# Side-chain swaps in an antibody Fv against an Erwiniaceae hemolysin

Target, hemolysin from Erwiniaceae: MDKVYYLNKLRNCPSTDILDIVTSYMRKKLPGDDLSSFEGAYDHRKAELIMNETYSEVPSEVWRLVC

Starting Fv, numbered sequentially along each chain: VH: QVELVQSGAEVKKPGESLKISCKGSGYNFTKVLIGWVRQAPGKGLEWMGIILLKNSKTRYSPSFQGQVTISADKSISTAYLQWSSLKASDTAMYYCARESTTRGSSYMDYWGQGTLVTVSS VL: DIALTQPASVSGSPGQSITISCTGTSSDIISSSYVSWYQQHPGKAPKLMIYEDSKRPSGVSNRFSGSKSGNTASLTISGLQAEDEADYYCSSRGRNSVDEVFGGGTKLTVL

Here is the predicted structure of the unmutated complex.
Amino acid sequence: MDKVYYLNKLRNCPSTDILDIVTSYMRKKLPGDDLSSFEGAYDHRKAELIMNETYSEVPSEVWRLVC
Amino acid sequence: QVELVQSGAEVKKPGESLKISCKGSGYNFTKVLIGWVRQAPGKGLEWMGIILLKNSKTRYSPSFQGQVTISADKSISTAYLQWSSLKASDTAMYYCARESTTRGSSYMDYWGQGTLVTVSS
Amino acid sequence: DIALTQPASVSGSPGQSITISCTGTSSDIISSSYVSWYQQHPGKAPKLMIYEDSKRPSGVSNRFSGSKSGNTASLTISGLQAEDEADYYCSSRGRNSVDEVFGGGTKLTVL
């Protein structure tokens, strides 16, 4: 599964606390080939929650604040 | 051309509050990151934190978290550094700088002239 | 726990080359992130000399070069001139951090 698939699932998380709980469970069952796409989606959704805004592509200045 | 102009030098007593400013011009404020850097007399540079002017989101150095407040007024392209209760150890030169970022890097390409803050009895 | 170590001072004569080192206290700080170098003359604001390990901003002399090997970054100044006498700071971020760290600074004296 690609990043967009996982991002759409993670967009149901309303907070970073819930995001971290949900992703900790998903990682235990994650196909190894999907790890990069999944972690990209996690990082993207975390940035959205911190900034209180959704992005199709996270801007570089946002990455400076959150990663 | 990018320019950062800081407010003038301050002489304060311990316990007083202070807010200093950094006004920018010559750039598009929607992507601007402003960092604050402290330099105590005769000492080196210390990164204090950063703010995105667009939405006032901040990140602080652990050494300065809870010690100062970084804020902004994007309508006048200005960032602020503020103390609620100054200490003598806050005596230093304070610089603002525009932080540029590219994939995985950051660097301070334009600096203000500095604001000297002196805190003494 | 992230720190960048620089020598306190270096010196050279006009026309010589000198190198200022910057080493991370953790073995992969500098190897996993970009390094910047800043020059500061007395009473003046710092000036960016090198970014992204080895790139020079417009207006910075090609006498200044940056390099990185393992956990050590280096600033080399060739053809040393009197106006190069200043303090020099390296800067980097730690792995998985957005926090900047400056080295302690190196005073360059031109004899």

All structures and binding outcomes here were predicted by computation, and none was measured in an assay.

## Heavy CDR2 and the target's I50, M51 and L65

Candidate 1, heavy K57F + light R93W + light S97T, was predicted to bind more tightly and became the parent sequence. Heavy K57 had hydrogen-bonded to the backbone of target I50 and leaned on M51. Phenylalanine traded that bond for packing across the hydrophobic target residues I50, M51 and L65.

Light R93 had held a positive charge beside target R64, whereas tryptophan lay against R64 and C67 without that repulsion. Light 97 only grazed target C67 either way. Elsewhere, heavy T101 and S106 gained hydrogen bonds to target S60 and R64, respectively. Both aromatic swaps plausibly helped, though their effects were not separated.

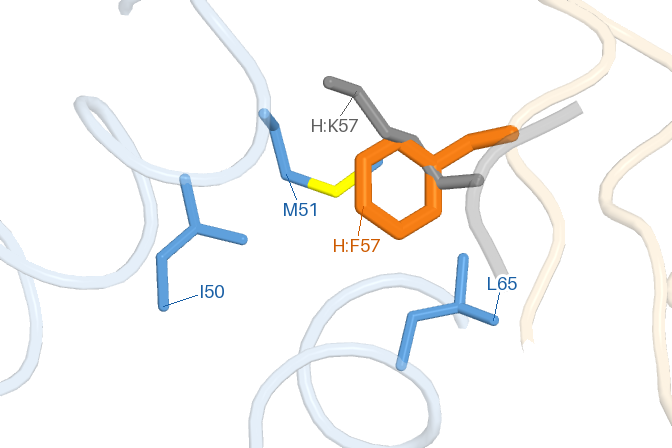
Heavy K57F beside target I50, M51 and L65, with the old side chain gray, the new one orange and target residues blue. Throughout, dashed lines are the polar contacts of just the one model drawn; some don't hold up in repeat predictions, and the text doesn't count them.

Candidate 2, heavy F57K + light S32N + light T97S, gave a predicted loss. Of the target patch that phenylalanine had covered, the restored lysine reached only M51, and heavy R59 lost its hydrogen bond to the target L65 backbone. Neither edited light position made much contact, so the missing ring was the likeliest cause.

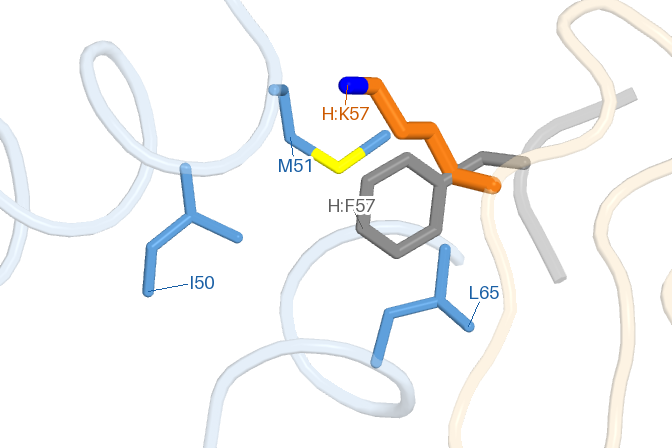
Heavy F57K with target I50, M51 and L65.

Candidate 3, heavy F57W + light N96G + light T97Y, was far inferior by the score. It could not be placed reliably on the target, leaving its contacts unknown. Tryptophan may have been too large for the patch under heavy F57, or the light swaps, at positions that had only brushed target C67, may have reshaped their loop.

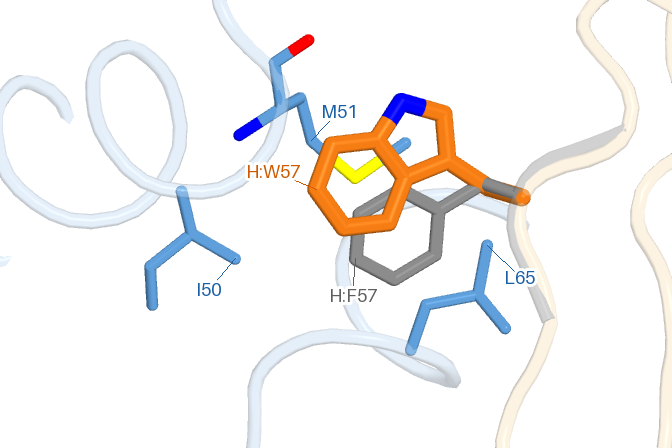
Heavy F57W laid onto the parent pose, with target I50, M51 and L65.

## Around target E61, R64 and L65

With heavy R59S + heavy S106K + light N96P, candidate 4 was predicted to bind much more weakly, and no dependable complex emerged. In the parent sequence, heavy R59 had hydrogen-bonded to the target L65 backbone and heavy S106 to target R64. Serine was probably too short for the former job, lysine could have repelled R64, and proline may have strained light CDR3.

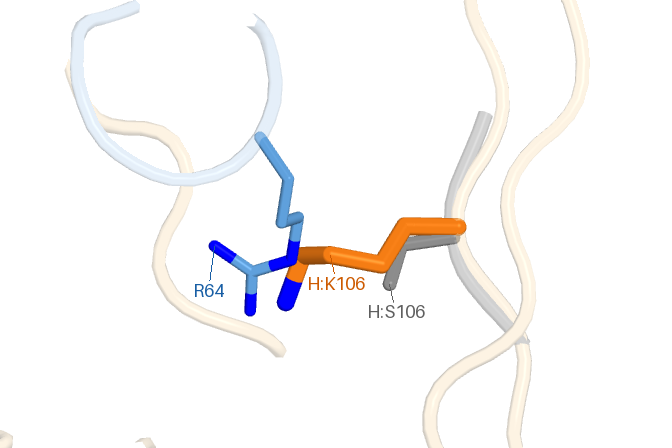
Heavy S106K laid onto the parent pose beside target R64.

Candidate 5, heavy K54L + heavy R59Y + light V98W, brought a large predicted loss and an uncertain binding geometry. Leucine could not reproduce the salt bridge from heavy K54 to target E53, and tyrosine replaced the arginine bonded to the target L65 backbone. Tryptophan may also have crowded the spot where light V98 had fitted against target L65 and C67.

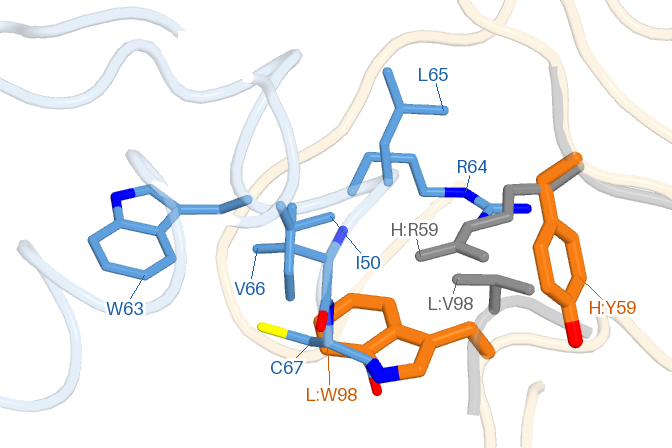
Light V98W + heavy R59Y laid onto the parent pose, with target I50 and W63 through C67.

In candidate 6, heavy L33N + heavy I50W + light T97R, the modelled interaction got much weaker, with no trustworthy placement. Heavy L33 had rested on target E61, R64 and L65, and heavy I50 on R64. Making the former polar and the latter bulky could have spoiled that fit, while light R97 added positive charge to a loop near target R64.

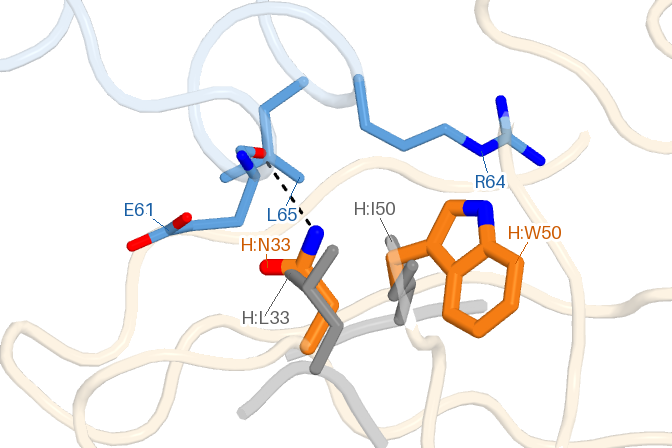
Heavy L33N + heavy I50W with target E61, R64 and L65.

Candidate 7, heavy K31Y + heavy F57V + heavy S106E, was predicted to weaken binding. Heavy Y31 kept lysine's contact with target E61 and also reached P59 and V62. However, the smaller heavy V57 held only target L65, and heavy E106 lost serine's hydrogen bond to target R64 without forming a salt bridge. Heavy R59 also left the target L65 backbone and approached the like-charged R64. These costs apparently outweighed tyrosine's wider reach.

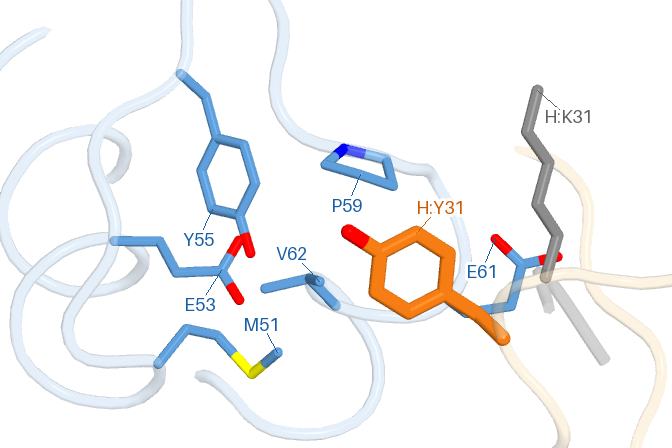
Heavy K31Y with target M51, E53, Y55, P59, E61 and V62.

## The CDR3 loops and the target's C-terminus

Candidate 8, heavy N55D + light W93R + light R95K, was far inferior by the score and had no well-defined pose. Arginine presumably renewed the repulsion where light W93 had packed on target R64, and heavy D55 put an acid near target E53. The starting Fv had formed a modelled interface with light R93, so that reversal may not have been the whole explanation.

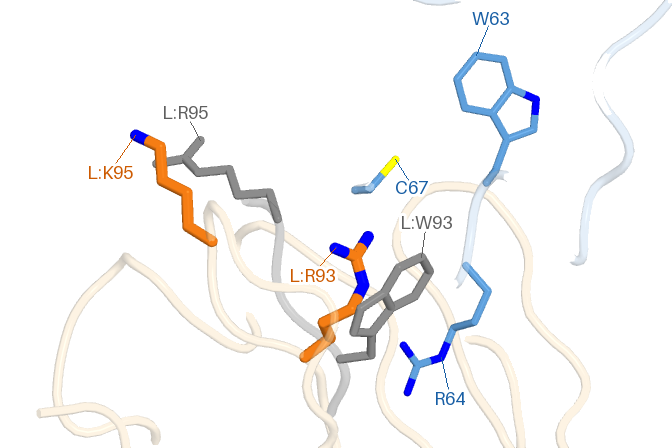
Light W93R + light R95K laid onto the parent pose, with target W63, R64 and C67.

Heavy K54N + light W93F + light V98F, candidate 9, was predicted to weaken binding greatly. Its position on the target was too uncertain to read contacts from. The swaps removed the charge paired with target E53, shrank the ring against target R64 and enlarged the side chain beside target L65 and C67. Any of these could have contributed.

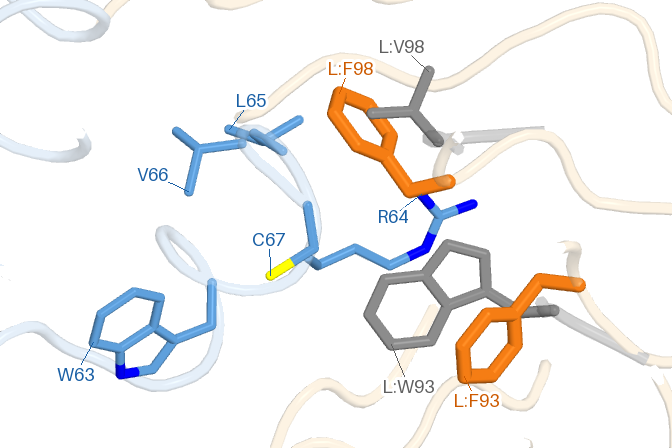
Light V98F + light W93F laid onto the parent pose, with target W63 through C67.

Candidate 10, heavy Y107W + light V98T + light D99I, produced a predicted gain and became the parent sequence. Light T98, close to valine in size, kept the backbone hydrogen bond to target R64 and the packing on L65, while shifting from C67 to V66. Heavy S106 stopped packing on target R64. Heavy 107 and light 99 had no lasting target contact before or after, so the contacts did not clearly explain the gain.

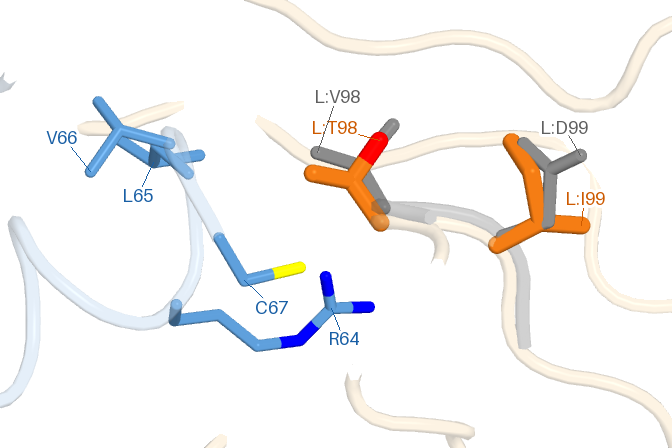
Light V98T + light D99I with target R64, L65, V66 and C67.

With heavy G104Y + light G94L in candidate 11, the modelled interaction got stronger, and both swaps were carried into the parent sequence. Neither position steadily touched the target in either form, but their neighbors shifted. Light W93 gained packing on target W63, and heavy R103 exchanged a salt bridge with target D43 for a hydrogen bond to the C67 backbone. Heavy R59 added packing on target L65, while heavy S106 lost its bond to R64. Because glycine is unusually flexible, replacing it may have steadied the loops in a useful shape.

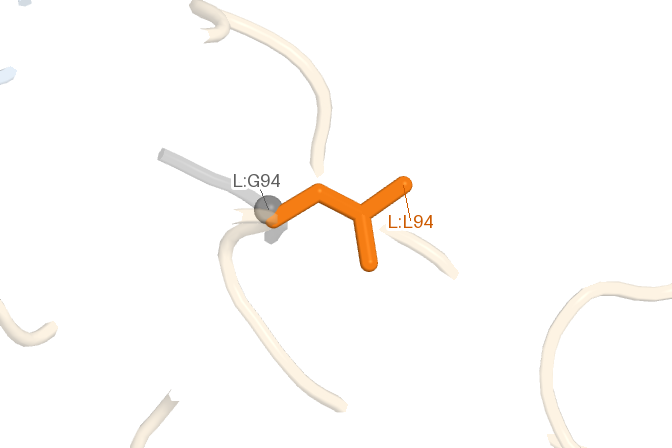
Light G94L, with no target residue near enough to be drawn.

## Heavy CDR2 and light CDR3 around target L65

Candidate 12, heavy N55D + heavy R59Y + light E100S, was predicted to bind far more weakly. Heavy Y59 still lay against target L65 but lacked arginine's hydrogen bond to its backbone. Light S100 offered target R64 a neutral hydrogen bond in place of a salt bridge, and heavy 55 continued to skim target M51. Renewed bonds from heavy R103 to target D43 and from heavy S106 to target R64 apparently could not compensate.

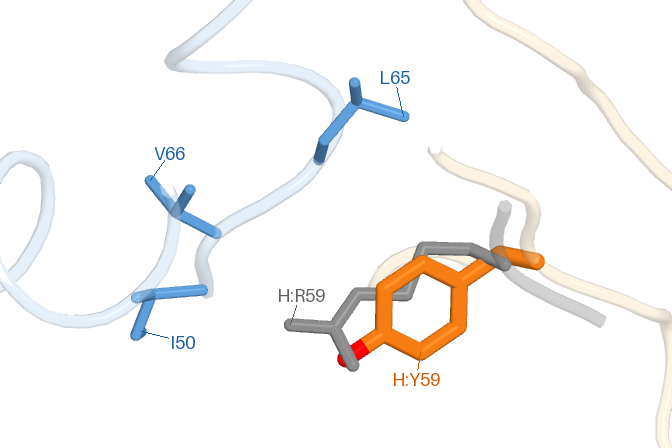
Heavy R59Y with target I50, L65 and V66.

Candidate 13, heavy N55M + heavy F57I, was inferior by the score. Methionine packed on target M51, which asparagine had hardly reached, but heavy I57 lost target I50, and the salt bridge from heavy K54 to target E53 disappeared. As with valine earlier, the result suggested that heavy 57 needed phenylalanine's span as well as its hydrophobicity.

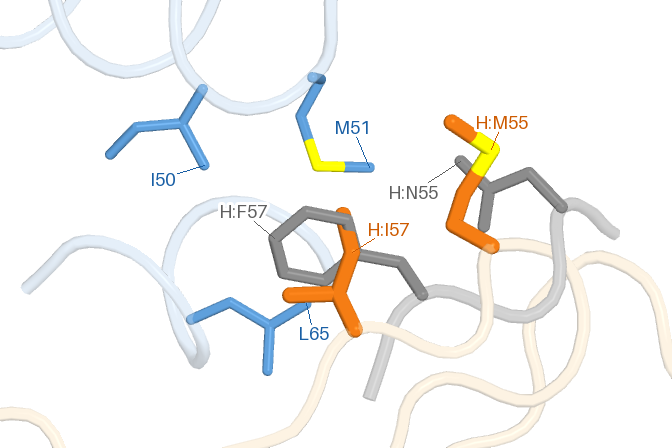
Heavy F57I + heavy N55M with target I50, M51 and L65.

Candidate 14, heavy T102S + light W93Q + light T98L, showed a large predicted loss. Light W93 had covered target W63 and R64, whereas glutamine scarcely met R64. Light L98 kept its backbone bond to target R64 but moved from V66 to C67. Heavy 102 stayed marginal, although its neighbors T101 and R103 lost backbone-mediated bonds with target S60 and C67. Removing tryptophan's broad face seemed the most direct cause, but it was not tested alone.

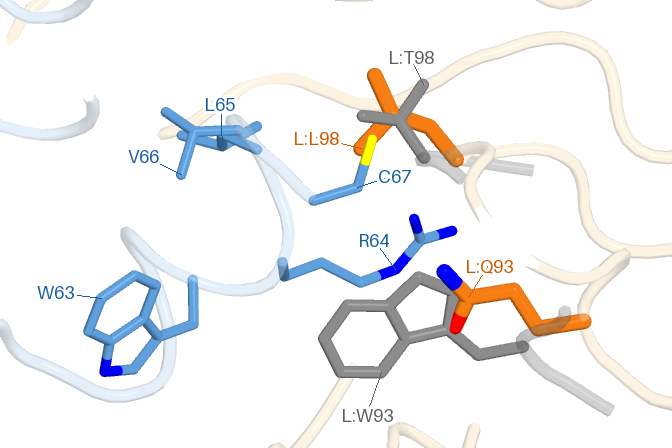
Light T98L + light W93Q with target W63 through C67.

## Heavy CDR1 and CDR3 along the target helix from S60

In candidate 15, heavy L33Y + light N96Y, the modelled interaction became much weaker. Heavy Y33 retained leucine's contacts with target E61, R64 and L65 and added a hydrogen bond to the E61 backbone, while light 96 still only grazed target C67. However, the salt bridges from heavy E99 to target R64 and from heavy K54 to target E53 were lost, and heavy F57 slipped off target I50. The larger ring may have made its local bond at the expense of the surrounding fit.

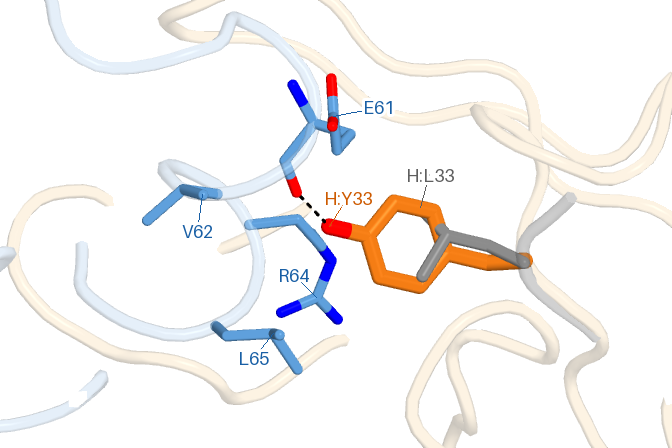
Heavy L33Y with target E61, V62, R64 and L65, the old binder laid onto the new pose.

Candidate 16, heavy L33F + heavy R103N, was predicted to bind much more weakly and yielded no reliable pose. Another ring in place of heavy L33 again suggested limited room against target E61, R64 and L65. Asparagine was also probably too short to copy heavy R103, which had packed on target W63 and reached the C67 backbone.

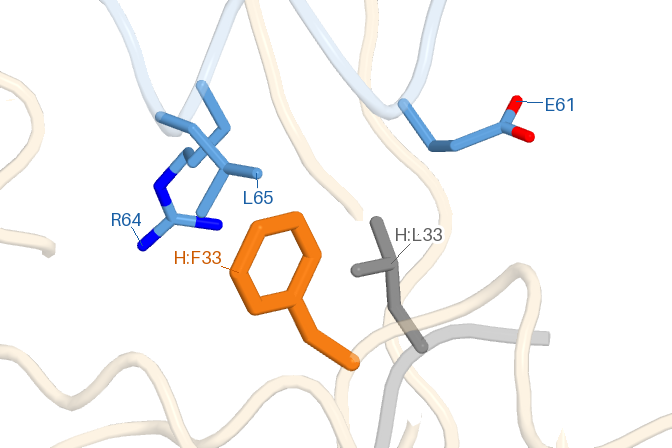
Heavy L33F with target E61, R64 and L65.

Candidate 17, heavy T101M + heavy R103Y, was far inferior by the score. Heavy T101 had hydrogen-bonded to target S60 through both backbone and side chain, bonded to the E61 backbone and packed on R64. Methionine, which has no hydroxyl, merely rested on target S60 and E61. Heavy Y103 kept the contact with target W63 but lost the bond to C67. Packing alone seemed a poor substitute for these polar links.

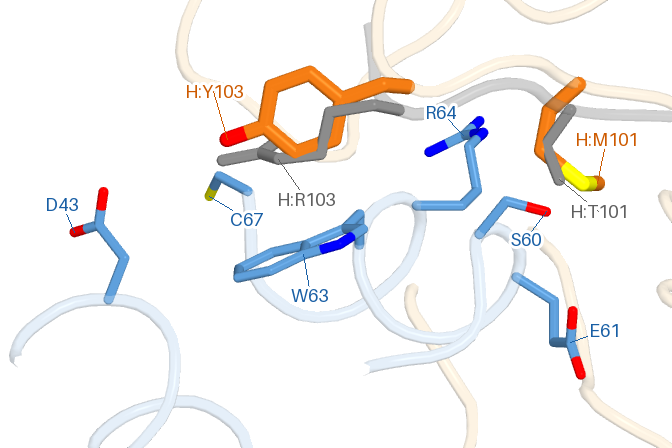
Heavy T101M + heavy R103Y with target D43, S60, E61, W63, R64 and C67.

## The whole interface

Candidate 11 was the best overall and was predicted to bind far more tightly than the starting Fv. It carried heavy K57F + G104Y + Y107W and light R93W + G94L + S97T + V98T + D99I.

Final Fv: VH: QVELVQSGAEVKKPGESLKISCKGSGYNFTKVLIGWVRQAPGKGLEWMGIILLKNSFTRYSPSFQGQVTISADKSISTAYLQWSSLKASDTAMYYCARESTTRYSSWMDYWGQGTLVTVSS VL: DIALTQPASVSGSPGQSITISCTGTSSDIISSSYVSWYQQHPGKAPKLMIYEDSKRPSGVSNRFSGSKSGNTASLTISGLQAEDEADYYCSSWLRNTTIEVFGGGTKLTVL

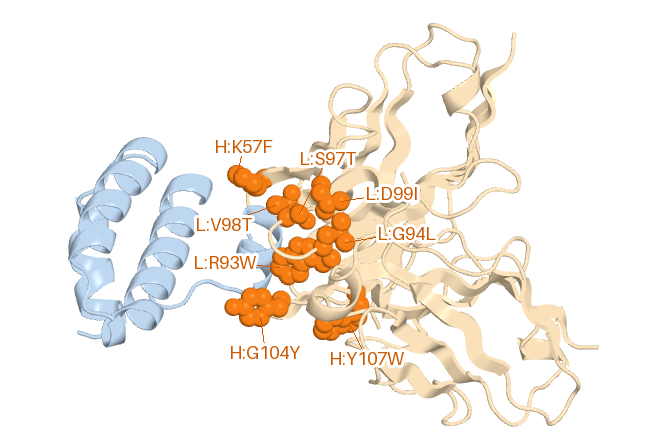
The final complex, with the target pale blue, the binder pale orange and side chains that differ from the start as orange spheres.

The predictions favored a binder that surrounded target R64 with acids at heavy 99 and light 100 and a tryptophan at light 93. Over target I50, M51 and L65 they favored phenylalanine at heavy 57, supported by aliphatic side chains at heavy 33, 50 and 52. The preferred polar anchors were heavy K54 for target E53, heavy T101 for target S60 and E61, and heavy R59 and R103 for the target backbone at L65 and C67. A compact residue suited light 98, and replacing the glycines at heavy 104 and light 94 together appeared to help indirectly.

Because swaps always came in groups, these preferences remained inferences. The predictions argued against extra positive charge near target R64, aromatic rings at heavy 33, heavy 50 or light 98, and giving up an established salt bridge or polar anchor for more bulk.